Mutating a nanobody against ribosomal protein uS15

The target is small ribosomal subunit protein uS15 from Staphylococcus aureus.

Target sequence: MAISQERKNEIIKEYRVHETDTGSPEVQIAVLTAEINAVNEHLRTHKKDHHSRRGLLKMVGRRRHLLNYLRSKDIQRYRELIKSLGIRR

Starting nanobody, numbered sequentially rather than by an antibody scheme: DVQLVESGGGLVQAGGSLRLSCAASGFTVSKGWWYWGRQAPGKGREWVSGINVVFDNTAYASSVKGRFTISRDNAKNTLYLQMNNLKPEDTALYYCARRIGFRGLLDYWGQGTQVTVSS

A model of the two together, with the target as the first chain:
Amino acid sequence: MAISQERKNEIIKEYRVHETDTGSPEVQIAVLTAEINAVNEHLRTHKKDHHSRRGLLKMVGRRRHLLNYLRSKDIQRYRELIKSLGIRR
Amino acid sequence: DVQLVESGGGLVQAGGSLRLSCAASGFTVSKGWWYWGRQAPGKGREWVSGINVVFDNTAYASSVKGRFTISRDNAKNTLYLQMNNLKPEDTALYYCARRIGFRGLLDYWGQGTQVTVSS
């Protein structure tokens, strides 16, 4: 279950680091966080949906990789982002 | 078009409480990122607390965590900062802001409201 295009566009607008940004680590991690949240909510009522659970694990891995990349590149950007998204640490 | 007007500041004794308001026009507080900052005399601006409506979370600077609470009233299009157990080091000009984009790509600020905490 993907988030709506309207929701995705809202997230891109709020997390872009410049006016035409559609692919910075900040935007990618924010979109992944919204997708992860949506799939987690879906799985609360569809516990046997193994396809969605596999997809969730892949998204979590991608987000972790991007977060590690951002942390190593610019700790200030990383700290602000995890605070904004409500990700612990 | 866009206007942010802070109010609720004043003189208060240490240990006291104040509630700051930020009335917004041109933006709705139900969307985006909103935060309070402060600037003490002769010091730089300090981020105090923020609310991210996109992911429905709040955050606080360590110096105010547990004492300050950020909130909003969508019907009044107003952002609030409840400040409890105030200390002299909380003395500052407090301002609200709307952030568009990440890391201050475009921020709109109000003029601020003065908070003075006497010992």

Every structure and every effect on binding described here is a computational prediction, not an experimental measurement.

1. Asn57Phe, in the nanobody's CDR2, is neither favored nor disfavored by the calculation. Asn57 hydrogen-bonds to the backbone of target Ser84 and Leu85, whereas the ring only grazes that stretch. Binder Asn52 loses hydrogen bonds while binder Lys31 gains a salt bridge to target Glu6, so gains and losses may cancel. The starting design remains the current lead.

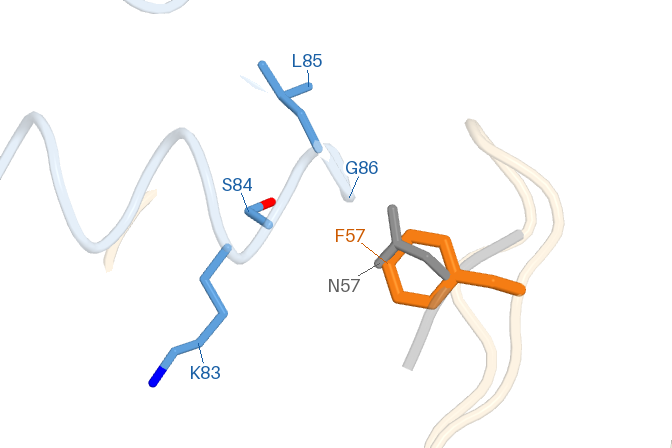
Asn57Phe beside target Lys83, Ser84, Leu85 and Gly86, with the old side chain gray, the new one orange and target residues blue. Each close-up shows one of several predicted models, with close polar atoms joined by dashes; the description keeps to bonds found in a majority of the models.

2. Asn52Tyr, also in CDR2, leaves the prediction about level. The small amide hydrogen-bonds to target Tyr15 and Ser84; tyrosine instead rests against target Glu14 and Tyr15. Packing seems to compensate for the lost polar contacts without improving on them, and the mutation is not kept.

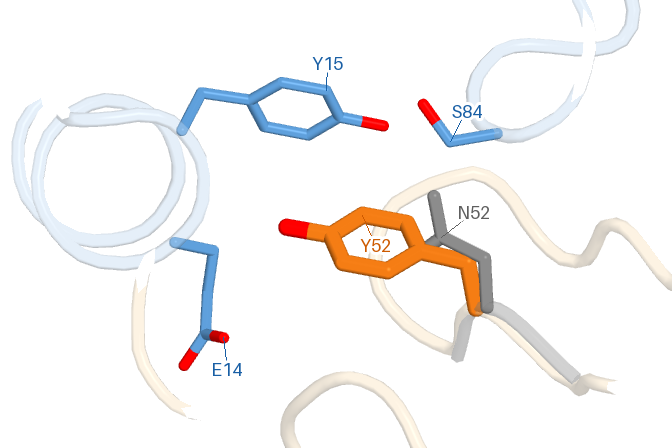
Asn52Tyr with target Glu14, Tyr15 and Ser84.

3. The calculation disfavors Phe55Val in CDR2. Phe55 lies on a largely hydrophobic surface formed by target Ile11, Tyr15, Ala30, Thr33, Ala34 and Leu85. The variant cannot be placed reliably on the target, so its contacts are unknown, but valine is probably too short to span these helical residues.

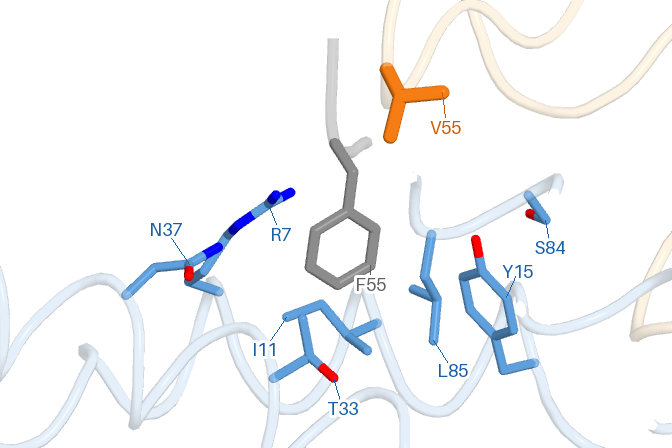
Phe55Val among target Ile11, Tyr15, Thr33 and Leu85.

4. Phe102Leu, in CDR3, makes little difference and is set aside. Leucine retains the packing against target Tyr15, Val17 and Glu26 and the backbone hydrogen bond with Arg16, but gives up Glu80 and Leu81. The salt bridge to target Glu80 passes from binder Arg103 to Arg99. An aromatic ring appears dispensable here.

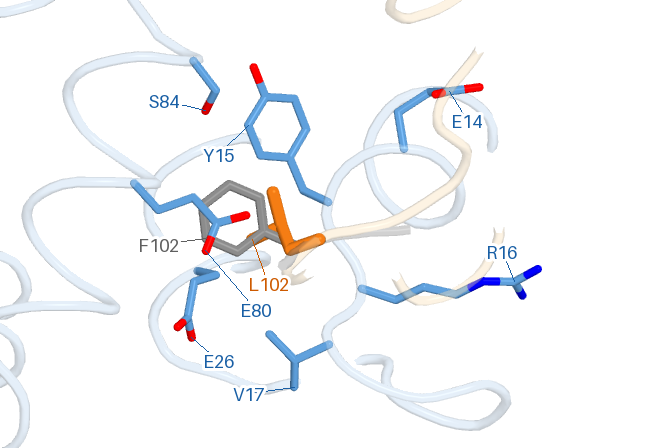
Phe102Leu with target Tyr15, Arg16, Val17, Glu26 and Glu80.

5. Phe102Met is favored by the calculation. Methionine lets go of target Val17 but keeps Tyr15, Glu26, Glu80, Leu81 and the backbone bond to Arg16. Nearby, binder Ile100 now meets target Lys13, binder Gly101 forms a backbone hydrogen bond with target Glu14, and binder Arg99 replaces Arg103 in the salt bridge to Glu80. A flexible, unbranched chain may fill the site while letting the loop settle closer. This variant becomes the current lead.

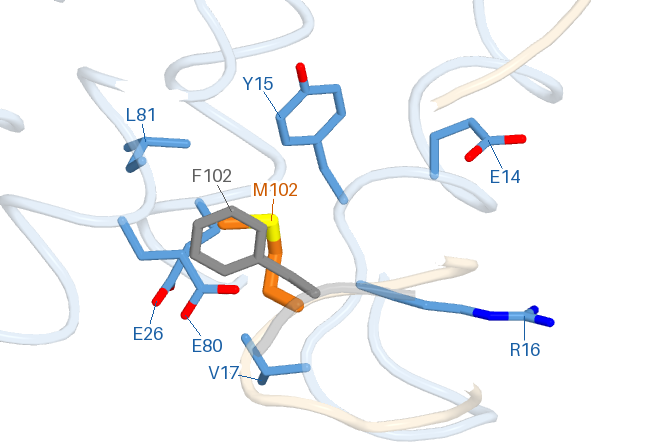
Phe102Met with target Tyr15, Arg16, Glu26, Glu80 and Leu81.

6. Arg99His, in CDR3, is disfavored relative to the current lead. Arginine forms a salt bridge with target Glu80, which histidine scarcely reaches. Histidine is shorter and mostly uncharged at neutral pH, so the missing charge pair is a plausible cause in this setting.

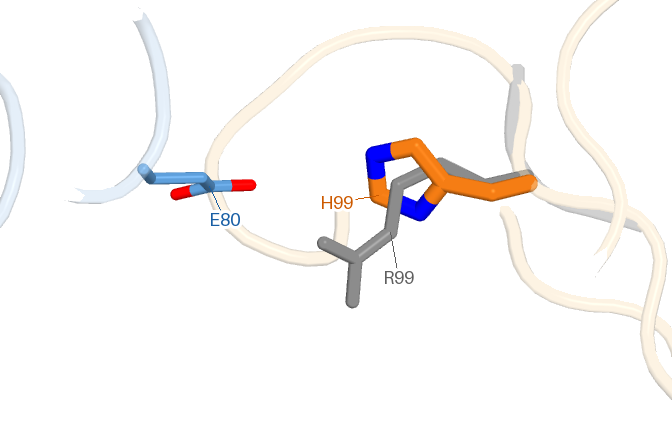
Arg99His beside target Glu80.

7. With Asn57Leu + Leu105His, in CDR2 and CDR3, the calculation shows no real preference, and the current lead stands. Leu57 exchanges a hydrogen bond to the backbone of target Ser84 for packing against Leu85. His105 gives up leucine's hold on target Arg16, Val17 and His18. New contacts elsewhere, including binder Trp33 against target Tyr15, may offset the losses.

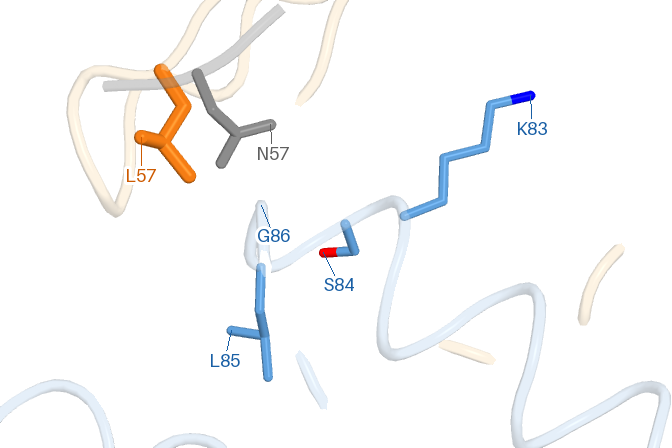
Asn57Leu with target Lys83, Ser84, Leu85 and Gly86.

8. Met102Trp is strongly disfavored. Methionine fits among target Tyr15, Glu26, Glu80 and Leu81, while tryptophan yields no dependable model of the complex. Since the site accepts phenylalanine, leucine and methionine, the larger indole probably exceeds the available space.

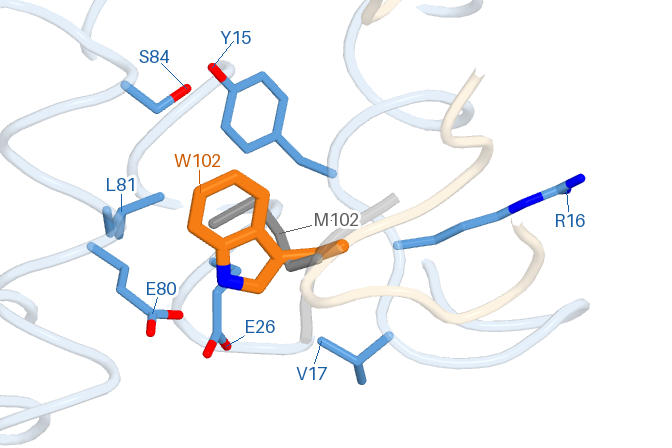
Met102Trp among target Tyr15, Glu26, Glu80 and Leu81.

9. The CDR2 pair Val54Gln + Phe55Leu is disfavored by the calculation. In the current lead, Val54 touches target Glu14 and its backbone hydrogen-bonds to target Arg7, while Phe55 covers the hydrophobic patch. The variant's binding mode is uncertain. Losing the ring would fit the Phe55Val result, although the glutamine may also contribute.

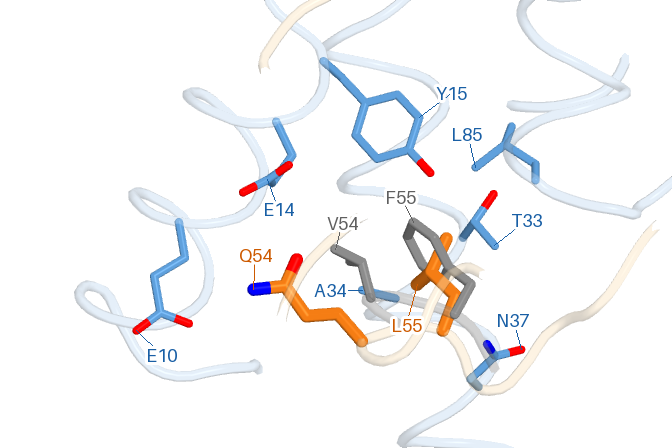
Val54Gln + Phe55Leu with target Glu14, Tyr15, Thr33, Ala34 and Leu85.

10. Gly101Ile + Met102Ile, in CDR3, is a pair the calculation heavily disfavors. The original residues make backbone hydrogen bonds with target Lys13, Glu14 and Arg16; no trustworthy arrangement emerges for their replacements. Adjacent beta-branched side chains may restrict the loop shape needed for this pairing, but neither mutation can be blamed individually.

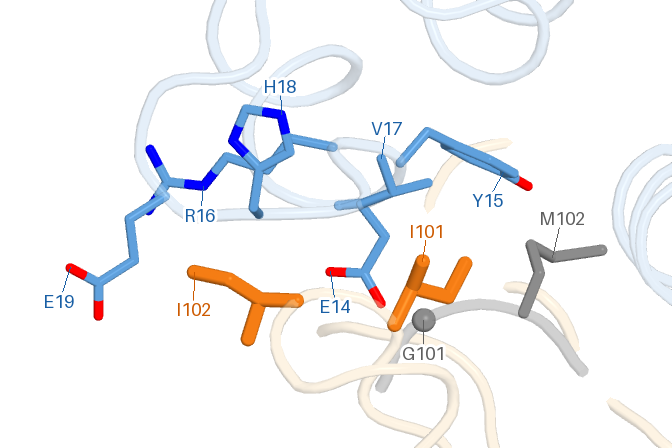
Gly101Ile + Met102Ile near target Glu14 through Glu19, with the previous binder superimposed on the new pose.

11. Met102Phe + Leu105Ile is disfavored. Ile105 touches the same target residues as leucine, Arg16 through His18, and Phe102 packs broadly in its former site. However, the contacts that binder Arg99, Ile100 and Gly101 gained with methionine disappear. This reversal suggests that position 102 acts partly through its neighbors, though a cost from Ile105 cannot be excluded.

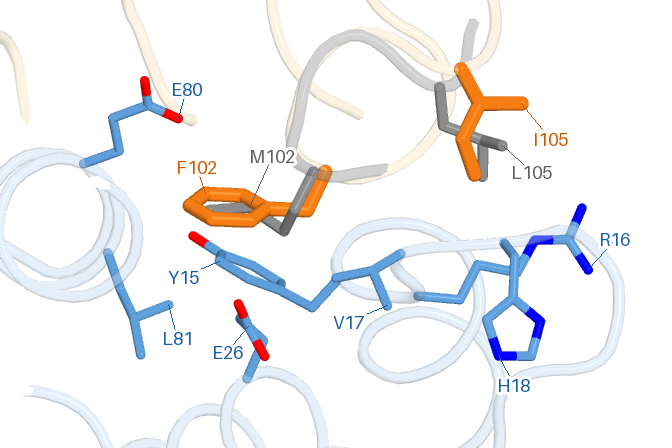
Met102Phe + Leu105Ile with target Tyr15 through His18, Glu26, Glu80 and Leu81.

12. Ile100Val, in CDR3, is essentially neutral and is not carried forward. Either side chain lies against target Lys13, whose long aliphatic stem offers a nonpolar surface. The extra carbon of isoleucine apparently adds little.

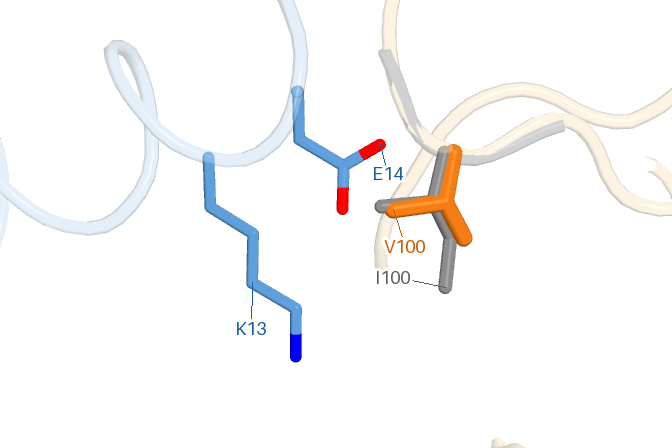
Ile100Val beside target Lys13 and Glu14.

13. Phe55Tyr comes out even with the current lead, which is retained. The ring preserves the packing against target Tyr15, Ala30, Thr33, Ala34 and Leu85, and tyrosine adds a hydrogen bond to the backbone of Ala30. That bond may merely repay the cost of removing water from the hydroxyl.

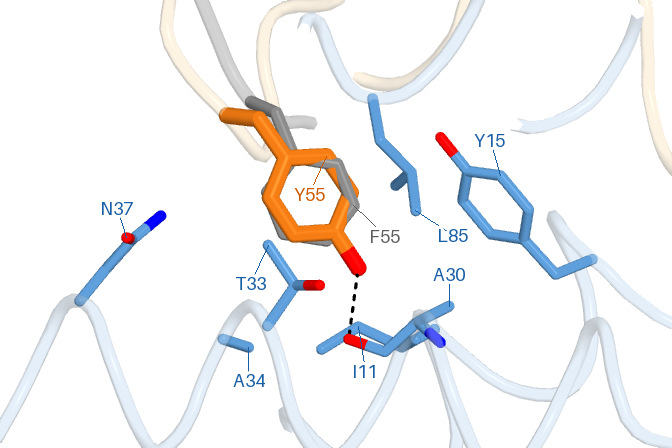
Phe55Tyr among target Tyr15, Ala30, Thr33, Ala34 and Leu85.

14. Gly101Tyr leaves the calculation indifferent, so glycine stays. Its backbone hydrogen bonds with target Lys13 and Glu14 give way to tyrosine packing along the target loop from Arg16 to Glu19. Binder Ile100 also leaves target Lys13. There seems to be room for a large residue here, at the price of existing contacts.

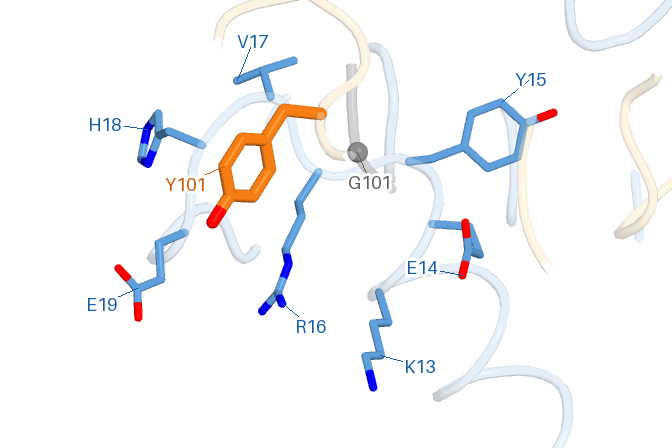
Gly101Tyr alongside target Lys13 through Glu19.

15. Asn52Leu + Ile100Lys, spanning CDR2 and CDR3, is disfavored by the calculation. Leu52 still touches target Tyr15 and Ser84, but its side chain cannot hydrogen-bond to them. Lys100 makes only glancing contact with target Lys13, where isoleucine packs, and brings a like charge. Because Asn52Tyr sheds the same bonds without penalty, their loss may not be the whole explanation.

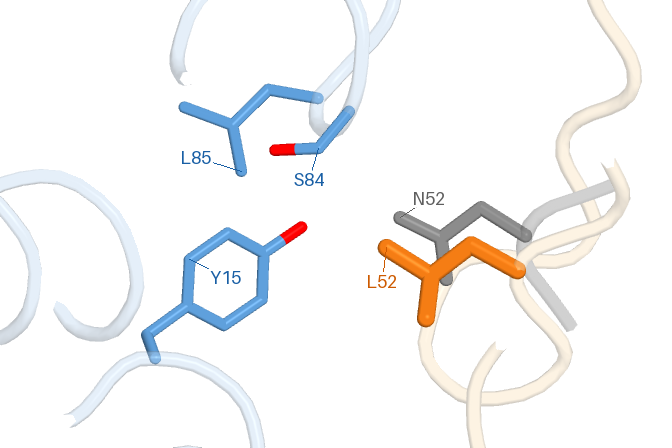
Asn52Leu with target Tyr15, Ser84 and Leu85.

16. Met102Asn + Leu105Trp is disfavored by a wide margin. The modelled complex is too uncertain to show what replaces the packing of methionine around target Tyr15 and Leu81, or of leucine along target Arg16 to His18. Asparagine may be too short and polar for the first site, or tryptophan too bulky for the second.

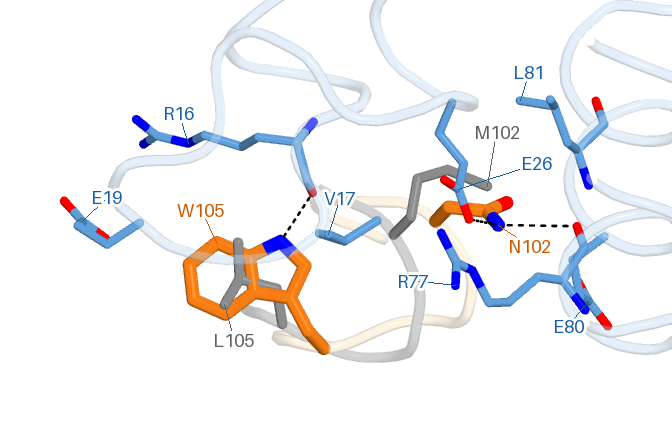
Met102Asn + Leu105Trp with target Arg16, Val17, Glu26, Glu80 and Leu81.

17. Phe55Trp is slightly disfavored. The indole covers the same target residues as phenylalanine and adds a hydrogen bond to target Tyr15, while binder Val54 loses touch with target Glu14. That loss also accompanies the neutral Phe55Tyr, so the contacts do not readily explain the small penalty.

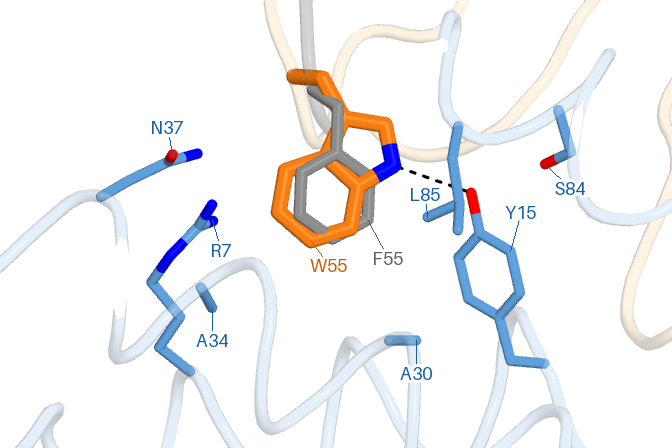
Phe55Trp among target Tyr15, Ala30, Ala34 and Leu85.

18. Trp33Arg + Asp56Glu, in CDR1 and CDR2, is strongly favored by the calculation. Trp33 rests against target Ser84; arginine instead forms a salt bridge with target Glu14, hydrogen-bonds to its backbone and lies against Tyr15. Position 56 has no persistent target contact before or after, and binder Arg99 loses its salt bridge to target Glu80. Arginine's long, positively charged side chain suits the acidic site at Glu14 and is the likelier source of the gain, although it is not tested alone. Both mutations enter the current lead.

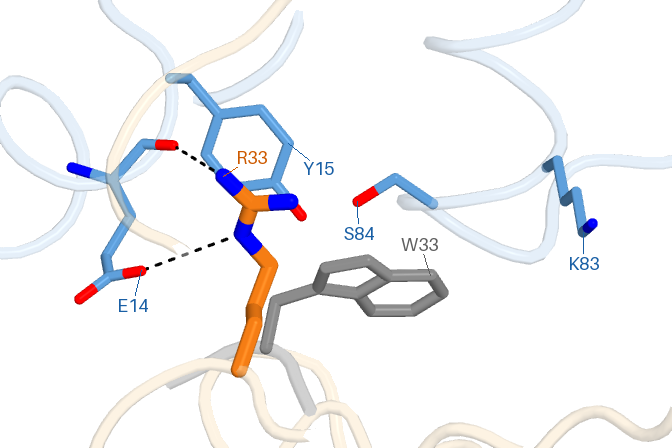
Trp33Arg with target Glu14, Tyr15, Lys83 and Ser84.

19. Asn57Phe, made in this updated background, is favored and is kept. The hydrogen bond from Asn57 to the backbone of target Ser84 gives way to ring packing against Leu85 and Gly86, at the end of a helix. Binder Met102 also gains contact with target Ser84, while binder Asn52 loses its bond to that serine's side chain. The same mutation is neutral in variant 1, so the intervening changes may allow the ring to seat more closely.

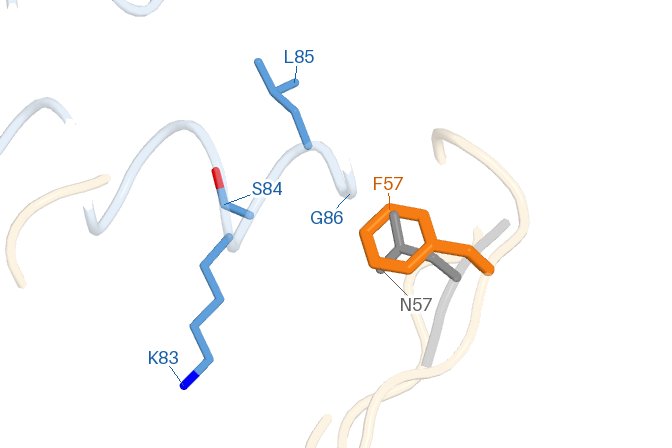
Asn57Phe with target Lys83, Ser84, Leu85 and Gly86.

The best design overall carries Trp33Arg + Asp56Glu + Asn57Phe + Phe102Met. The calculation favors it greatly over the starting nanobody and models its interface with confidence.

Final sequence: DVQLVESGGGLVQAGGSLRLSCAASGFTVSKGRWYWGRQAPGKGREWVSGINVVFEFTAYASSVKGRFTISRDNAKNTLYLQMNNLKPEDTALYYCARRIGMRGLLDYWGQGTQVTVSS

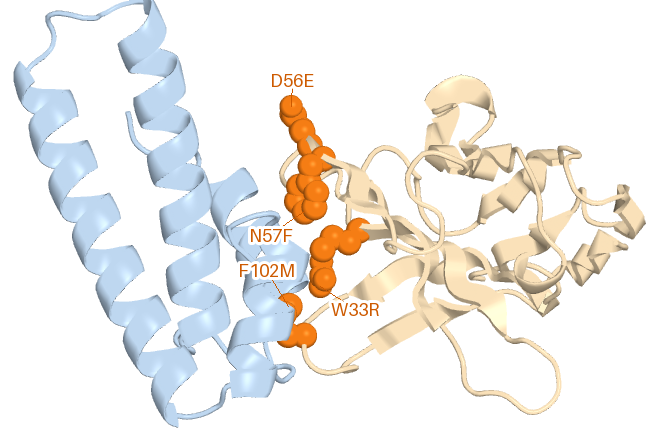
The whole final complex, with the target pale blue, the binder pale orange and the side chains that differ from the start as orange spheres.

Against this target, the predictions favor a binder that surrounds target Tyr15 with packing and meets target Glu14 with positive charge, supplied by binder Arg33 and Arg98. Glu56 accompanies Arg33 without a visible interface role. In CDR2, position 55 is best served by phenylalanine or tyrosine on the hydrophobic patch. Position 52 accepts a hydrogen-bonding asparagine or a packing tyrosine, and phenylalanine at 57 helps once the other mutations are present.

In CDR3, the predictions favor flexible, hydrophobic methionine at 102, with the loop backbone paired to target Glu14 and Arg16. Aliphatic residues at 100 and 105 support it from either side. The changes to avoid are a smaller aliphatic residue at 55, tryptophan at 102 and histidine in place of a salt-bridging Arg99. Isoleucine and asparagine at 102 also warrant caution, though both are tested only alongside another mutation.